Interviewer: What is the target?

Designer: An RNA 2',3'-cyclic phosphodiesterase from a Gemmatimonadaceae bacterium. The site spans strands and loops, mixing hydrophobic side chains with many arginines and several acidic residues.

Interviewer: The target sequence is: MRLFLALDLDDDVRAAVDHAREPLRALEPSLAWVPSERLHLTLRFFGDVEPPVADALVVAVGDVARQHRPFGMVIEGLGAFPNFRRARVVWCGVEHDPRLELLHHDVELAGERCGMEVEGRPFRPHVTVGRVRAPIEEARGRALRRAARGVKLHQTQAVARITLYESTLAPDGARYRRVHAASLGGD

The starting binder, a nanobody numbered sequentially along its chain, is: DVQLQESGGGSVQAGGSLTLSCTASGLVFFIQRMGWYRQAPGKERELIATINRLGTPKYKDSVQGRFIITRDNTGDNTKSTVTLQMNRLKPEDTAVYYCNTENWPDYEQTWGQGTRVTVSS

Co-folded model of the target and the binder:
């Protein structure tokens, strides 16, 4: 099973992200724009795991969720990885939030106890909204950056549940199946 | 996108060795993990070995101690090569071997064309 842990977006937040990316879609309609229903924030990608490890991860996700209180995170702005000049991924950002950092840290520790390796990249919370499949000319990349800088996106997303997904390949792209969802608790 | 070029494979007698190689080019900045899956006739494709950005290998139990995955750290930043040294091969290692990358940030996969390995006893 290919598993990842994510935060879902509420419908109003999803709609705000859709609205915010429209100027960029107008400039680059041929980019691989993420369908609205697949927008999410990845906390941790576990990769391909054996069934016993998947069962252990379900338990561990529940344990982590109980140790964290619900909070609101702020989705703000648009950016690109590695940058707009060489853009490969267009994303919505998240304001720095120590509560999100702690949640991610505990997810990492729980994964390690289940046999997951350390990722070796800093946590960079974001919502992927589009993928660049072919290089963009430098002038067009600058136009995308200007459009992104002009976007007003500032939305609070409730972080009240973490969801473990299975990702499978289908002829028309990846499909996500909810394996487990765990509500953040007070104690 | 990431492009994969596989090499190696073929037929060998039980107890023999083979080396598979996979070179990724294009957007190597995004590659989080490289490795191999294999698919035996009538079976599901299974992950057998990976190596992450830090050079940390991981193996399925059935190949642990027999297979060695390594990653080339001497190329320029436009290519990444991973090698699977397969030792003490057994007939049950007969499969098509697929090179694979997992690409940050969404861990989208890129697949090689597949390389046949046949181990005869």
């Amino acid at each position: 099973m290919r598993l990842f842990l994510a935060l879902d977006l509420d419908d109003d937040v999803r709609a705000a992200v859709d609205h915010a990316r429209e100027p960029l879609r107008a400039l680059e309609p041929s980019l691989a724009w993420v369908p609205s229903e697949r927008l999410h924030l990845t906390l941790r990608f576990f990769g391909d795991v054996e069934p016993p490890v998947a069962d252990a991860l379900v338990v561990a996700v529940g344990d982590v969720a109980r140790q964290h209180r619900p909070f609101g995170m702020v989705i703000e702005g648009l950016g690109a990885f590695p940058n707009f000049r060489r853009a490969r991924v267009v994303w919505c950002g998240v304001e720095h939030d120590p509560r999100l950092e702690l949640l991610h840290h505990d997810v990492e520790l729980a994964g390690e106890r289940c046999g997951m390796e350390v990722e070796g990249r800093p946590f960079r919370p974001h919502v992927t909204v589009g993928r660049v499949r072919a290089p963009i000319e430098e002038a067009r990349g600058r136009a995308l950056r200007r459009a992104a800088r002009g976007v007003k996106l500032h939305q609070t997303q409730a972080v009240a549940r973490i969801t473990l997904y299975e990702s499978t390949l289908a002829p028309d792209g990846a499909r996500y199946r909810r394996v487990h969802a765990a509500s953040l608790g007070g104690d | 996108d990431v492009q994969l070029q596989e090499s190696g494979g073929g037929s060998v007698q039980a107890g023999g060795s083979l080396t598979l190689s996979c070179t990724a080019s294009g957007l190597v900045f995004f590659i989080q993990r490289m490795g191999w899956y294999r698919q035996a006739p009538g079976k599901e494709r299974e992950l057998i070995a990976t190596i992450n950005r830090l050079g940390t290998p991981k193996y399925k139990d059935s190949v642990q101690g027999r297979f060695i995955i390594t990653r080339d750290n001497t190329g320029d930043n436009t290519k990444s090569t991973v090698t699977l040294q397969m030792n003490r091969l057994k007939p049950e290692d007969t499969a098509v071997y697929y090179c694979n990358t997992e690409n940050w940030p969404d861990y989208e996969q890129t697949w090689g064309q597949g390389t046949r390995v046949t181990v005869s006893s």

How certain are the results?

Designer: Structures and binding effects are all model predictions, so experiments might disagree.

Interviewer: The first round mutates binder Phe30 to Tyr in CDR1 and Pro57 to Phe in CDR2. Phe30 packs against target Phe81, Pro82, Arg88 and Val89, while Pro57 has no lasting contact. Is this worth synthesizing for tighter binding?

Designer: Likely yes, as predicted binding improves. Tyr30 lies against target Arg121, binder Phe29 reaches target Phe81, and Phe57 still makes no stable contact. CDR1 may fit better, but neither mutation can be credited alone. Both carry forward.

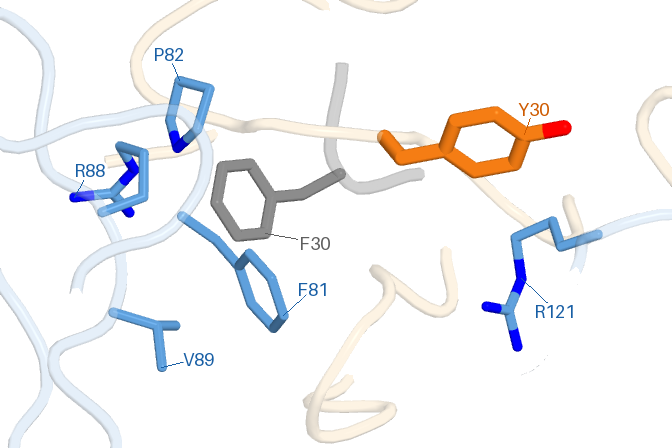
Phe30 to Tyr near target Phe81, Pro82, Arg88, Val89 and Arg121, with the old side chain gray, the new one orange and target residues blue. In every panel, a dashed line is a polar contact in that particular model; the description keeps to bonds found in a majority of the models.

Interviewer: Next is Trp104 to Phe in CDR3. The tryptophan rests on target Phe81, Arg121 and Arg124. Stronger or weaker than the best design so far?

Designer: Weaker, by prediction. Phenylalanine keeps Phe81 and Arg121 but loses Arg124, probably because its smaller ring covers less surface.

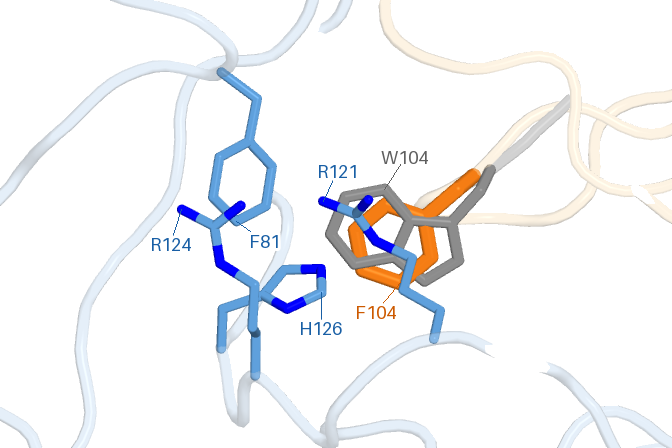
Trp104 to Phe beside target Phe81, Arg121, Arg124 and His126.

Interviewer: What about Trp104 to Gly with Asn52 to Thr? In CDR2, Asn52 hydrogen-bonds to the backbone of target Val118. Is predicted binding worse or better?

Designer: It is predicted to be far worse. No reliable pose emerges, so I cannot describe new contacts or divide the blame.

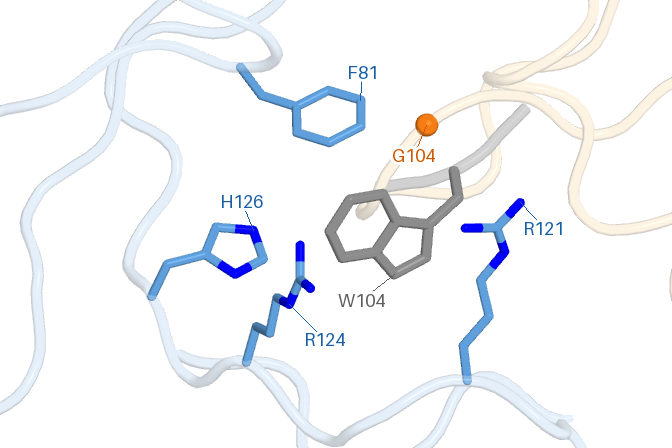
Trp104 to Gly with target Phe81, Arg121, Arg124 and His126.

Interviewer: Take Trp104 to Gly alone, removing that same ring. Enhancing, neutral or detrimental?

Designer: Strongly detrimental in the model. Glycine only grazes target Arg121, and binder Phe29 leaves target Phe81. With the rest unchanged, nothing seems to make up for the lost packing.

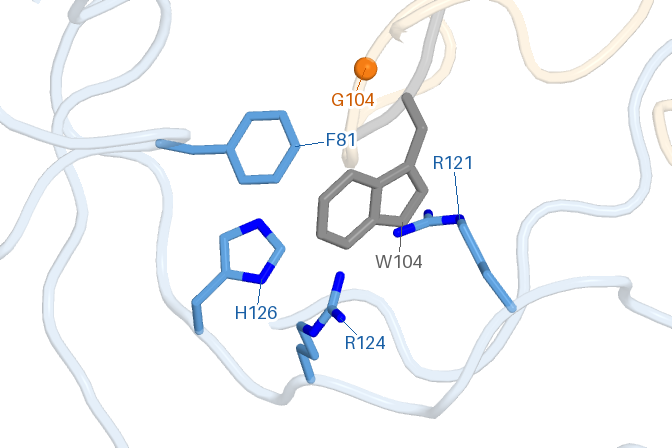
Trp104 to Gly amid target Phe81, Arg121, Arg124 and His126.

Interviewer: Its neighbor Pro105 sits against target Phe81, Val89 and His126. Is Pro105 to Gln worth making?

Designer: No, it is predicted to bind much worse, and the model finds no convincing pose. A flexible, polar side chain may suit this largely hydrophobic patch poorly, and proline may also hold CDR3 in shape.

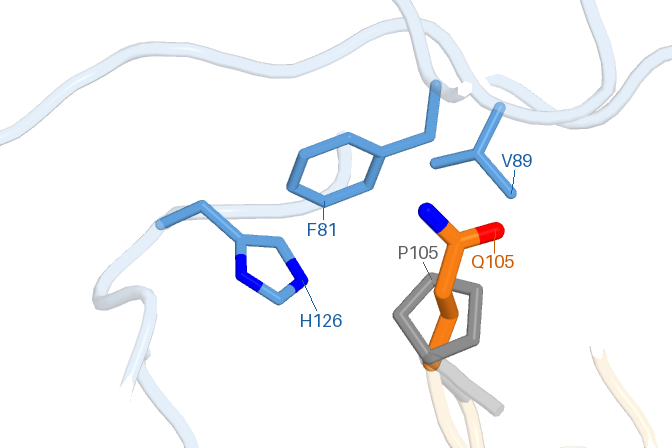
Pro105 to Gln, laid onto the earlier design's pose, with target Phe81, Val89 and His126.

Interviewer: Now Leu27 to Tyr in CDR1 and Gln109 to Leu in CDR3. Leu27 touches target Arg88, Ala134 and Pro135, and Gln109 touches target Arg2. Stronger or weaker?

Designer: Neither; predicted binding is about equal. Tyr27 adds contacts with target Ala87, Val132 and Arg133, and Leu109 stays on Arg2. Binder Gln32 loses its hydrogen bond to target Glu119, so gains and losses may cancel. Neither mutation is kept.

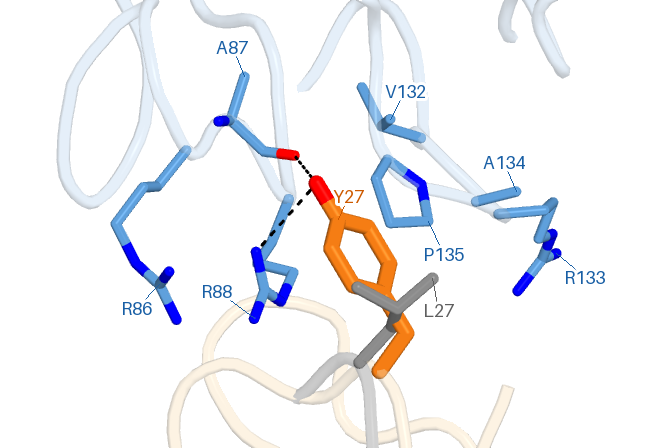
Leu27 to Tyr near target Ala87, Arg88 and Val132 through Pro135.

Interviewer: Consider Phe29 to Tyr with Asp106 to Glu. Phe29 contacts target Phe81, Pro82 and Arg88, and CDR3's Asp106 forms a salt bridge with target Arg131. Worse or better?

Designer: Essentially unchanged in the prediction, so both are dropped. Glu106 preserves the bridge and reaches target Val89 and Thr128. Tyr29 trades its packing for a backbone hydrogen bond to target Arg121, possibly offsetting any gain.

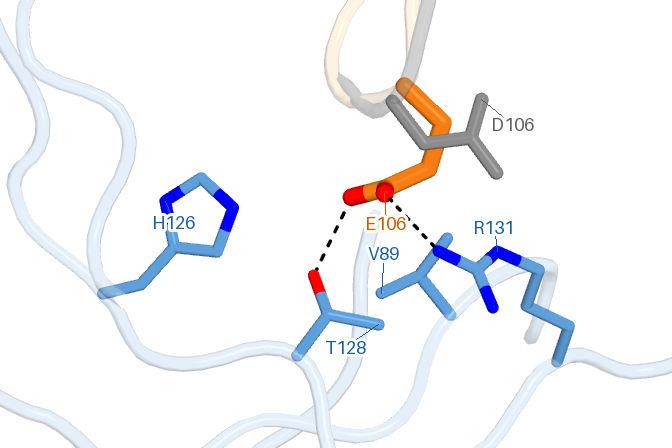
Asp106 to Glu with target Val89, His126, Thr128 and Arg131.

Interviewer: Glu102 in CDR3 pairs with target Arg2 but also lies near the like charge of target Asp48. How would you classify Glu102 to Lys?

Designer: As severely detrimental to predicted affinity, with no trustworthy pose. Reversing the charge presumably turns attraction to Arg2 into repulsion, outweighing any relief near Asp48.

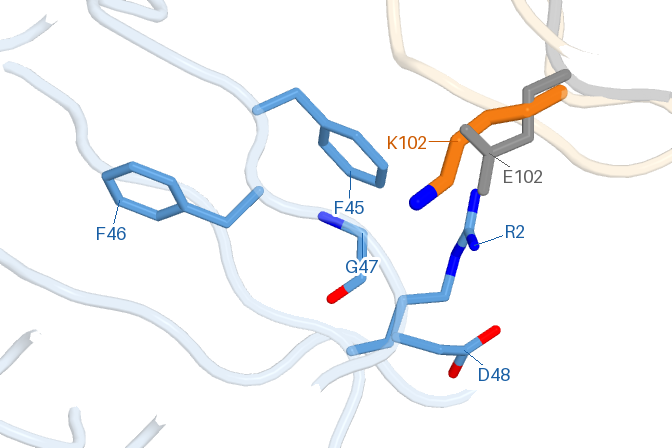
Glu102 to Lys, laid onto the earlier design's pose, near target Arg2, Phe45 and Asp48.

Interviewer: Is Asn52 to Arg with Asp106 to Asn worth synthesizing? Those are the partners of target Val118 and Arg131.

Designer: No, it is predicted to bind worse. Arg52 bridges to target Glu117, but loses the Val118 hydrogen bond and approaches positively charged target Arg44. Neutral Asn106 touches Arg131 without a salt bridge. Either mutation could be responsible.

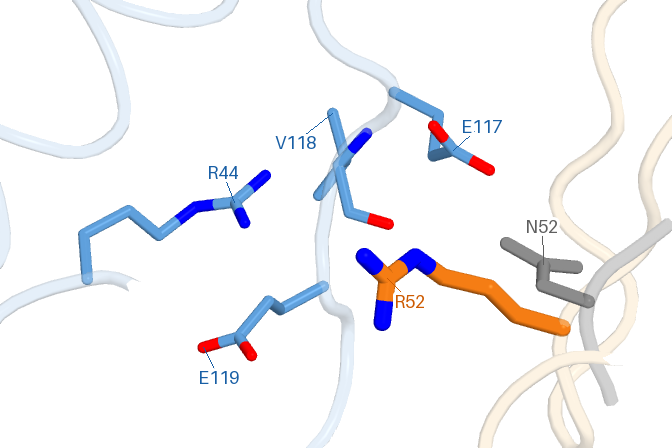
Asn52 to Arg beside target Arg44, Glu117, Val118 and Glu119.

Interviewer: This round combines Phe29 to Glu with Trp104 to Gly, replacing two rings that contact target Phe81. Stronger or weaker?

Designer: Neither; surprisingly, the prediction is about equal. Both new residues hardly meet the target, while binder Tyr30 moves onto target Phe81 and Pro82. Glu29 apparently offsets the cost of Gly104, perhaps through that rearrangement, though the contacts don't fully explain it. The pair is not kept.

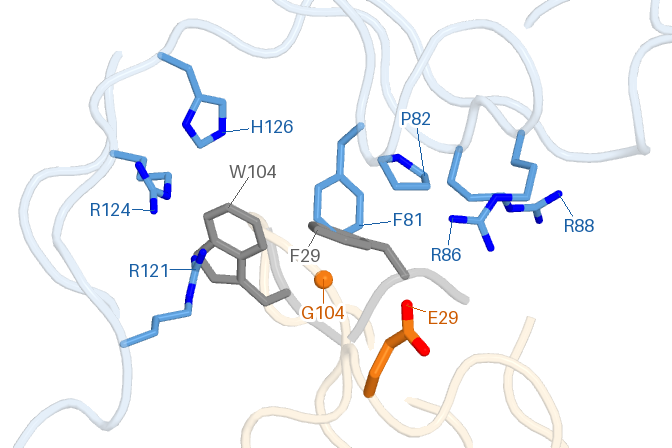
Trp104 to Gly and Phe29 to Glu with target Phe81, Pro82, Arg86, Arg88, Arg121 and Arg124.

Interviewer: Then Leu27 to Gln and Leu54 to Ile. Leu27 lies along target Arg88, Ala134 and Pro135, and CDR2's Leu54 against target Gly120. Worse or better?

Designer: Neither, as computed, and both are set aside. Gln27 hydrogen-bonds to Arg88 and Ile54 still covers Gly120. Position 27 seems tolerant of quite different side chains.

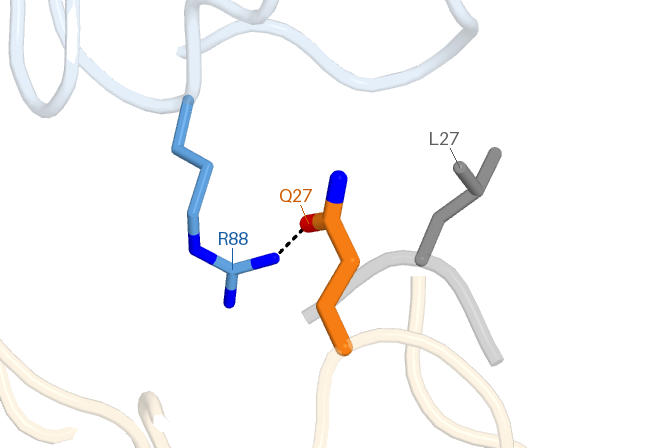
Leu27 to Gln at target Arg88, with the old binder laid onto the new pose.

Interviewer: In CDR2, Thr56 brushes target Glu117 and Lys58 hydrogen-bonds to the backbone of target Gly115. How do you classify Thr56 to Ser with Lys58 to Gln?

Designer: Neutral for predicted affinity. Both replacements reproduce the old contacts, suggesting that the Gly115 bond needs no positive charge. The best design so far stands.

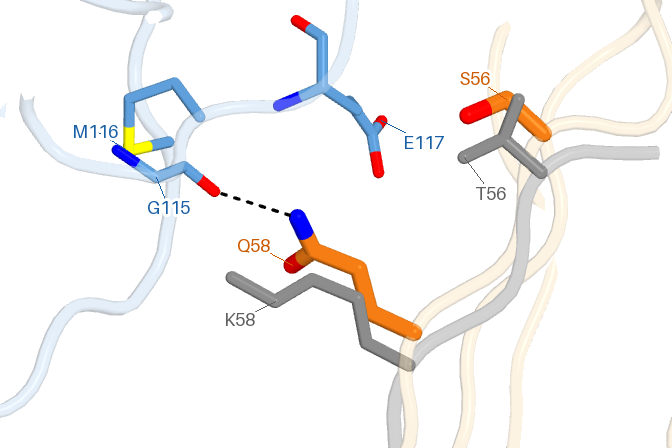
Lys58 to Gln and Thr56 to Ser along target Gly115, Met116 and Glu117.

Interviewer: What about Lys58 to Arg, at that Gly115 contact, with Asn103 to Leu? Asn103, in CDR3, has no persistent partner. Worth making?

Designer: Likely yes; binding is predicted to tighten. Arg58 exchanges Gly115 for a salt bridge with target Glu117 and a hydrogen bond to the backbone of target Asp48. Leu103 just skims target Arg88. Arginine's ability to bond in several directions may help, but the mutations aren't tested separately. Both join the best design so far.

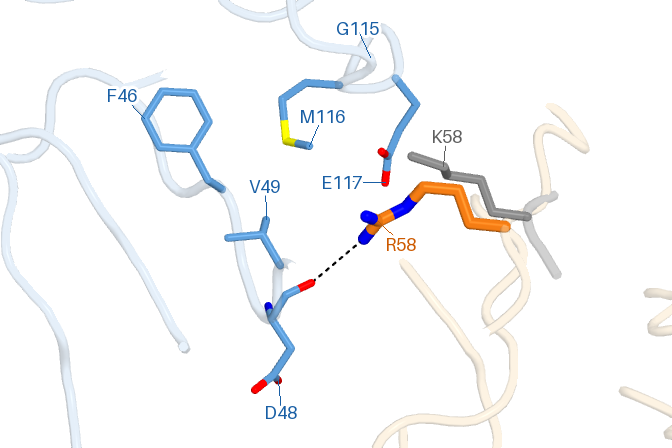
Lys58 to Arg among target Phe46, Asp48, Val49, Gly115, Met116 and Glu117.

Interviewer: In that design, Leu54 lightly touches target Val118, Glu119 and Gly120. Is Leu54 to Tyr stronger or weaker?

Designer: Weaker, the model says. Tyr54 packs against Gly120 and hydrogen-bonds to its backbone, but binder Arg53 loses its own bond there. The bulky ring may disturb its neighbor, so leucine stays.

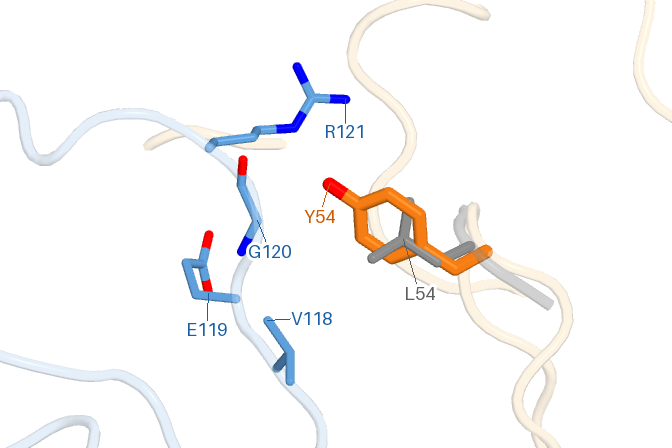
Leu54 to Tyr beside target Val118, Glu119, Gly120 and Arg121.

Interviewer: Thr56 now rests against target Glu117. Is predicted binding worse or better with Thr56 to Ser alone?

Designer: Better, by prediction, and it is kept. Ser56 adds packing and a hydrogen bond at the backbone of target Val118, while binder Arg58 gains target Phe46 and Met116. Losing a methyl group may let CDR2 settle closer. Serine brought no gain alongside Gln58, so the benefit may depend on Arg58.

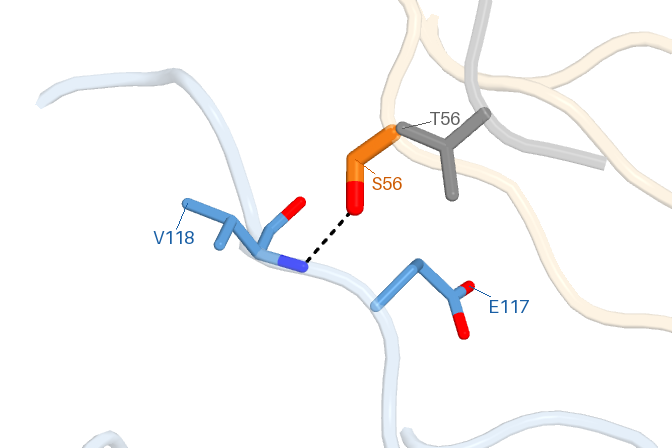
Thr56 to Ser with target Glu117 and Val118.

Interviewer: Which design comes out best overall?

Designer: The one combining Phe30 to Tyr, Thr56 to Ser, Pro57 to Phe, Lys58 to Arg and Asn103 to Leu. It is predicted to bind far better than the start, with a confidently modelled interface.

Its sequence is: DVQLQESGGGSVQAGGSLTLSCTASGLVFYIQRMGWYRQAPGKERELIATINRLGSFRYKDSVQGRFIITRDNTGDNTKSTVTLQMNRLKPEDTAVYYCNTELWPDYEQTWGQGTRVTVSS

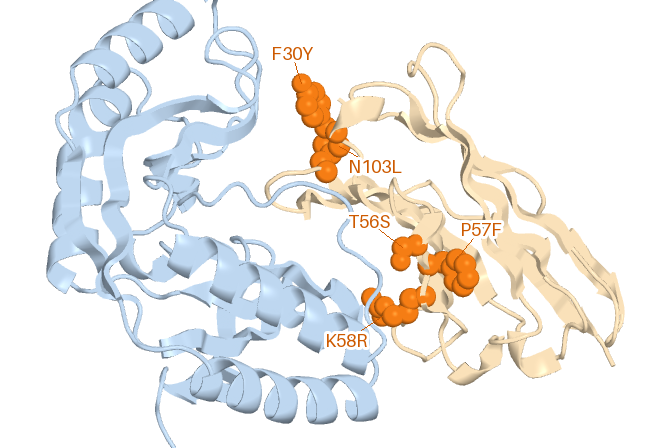
The whole final complex, with the target pale blue, the binder pale orange and side chains that differ from the start as orange spheres.

Interviewer: So what does this target want from a binder?

Designer: The predictions favor a CDR3 with Trp104 and Pro105 covering the patch around target Phe81, flanked by acidic residues: Glu102 for target Arg2, and Asp or Glu at 106 for target Arg131. In CDR2, they favor Asn52 and a small Ser56 bonding to the backbone of target Val118, with Arg58 reaching target Glu117. CDR1 looks more adaptable, with Tyr30 ending up on target Phe81.

They argue against lysine at 102, glutamine at 105, tyrosine at 54 and shrinking Trp104 on its own. Extra contacts alone do not ensure better predicted binding, and a mutation's effect can change with the residues around it.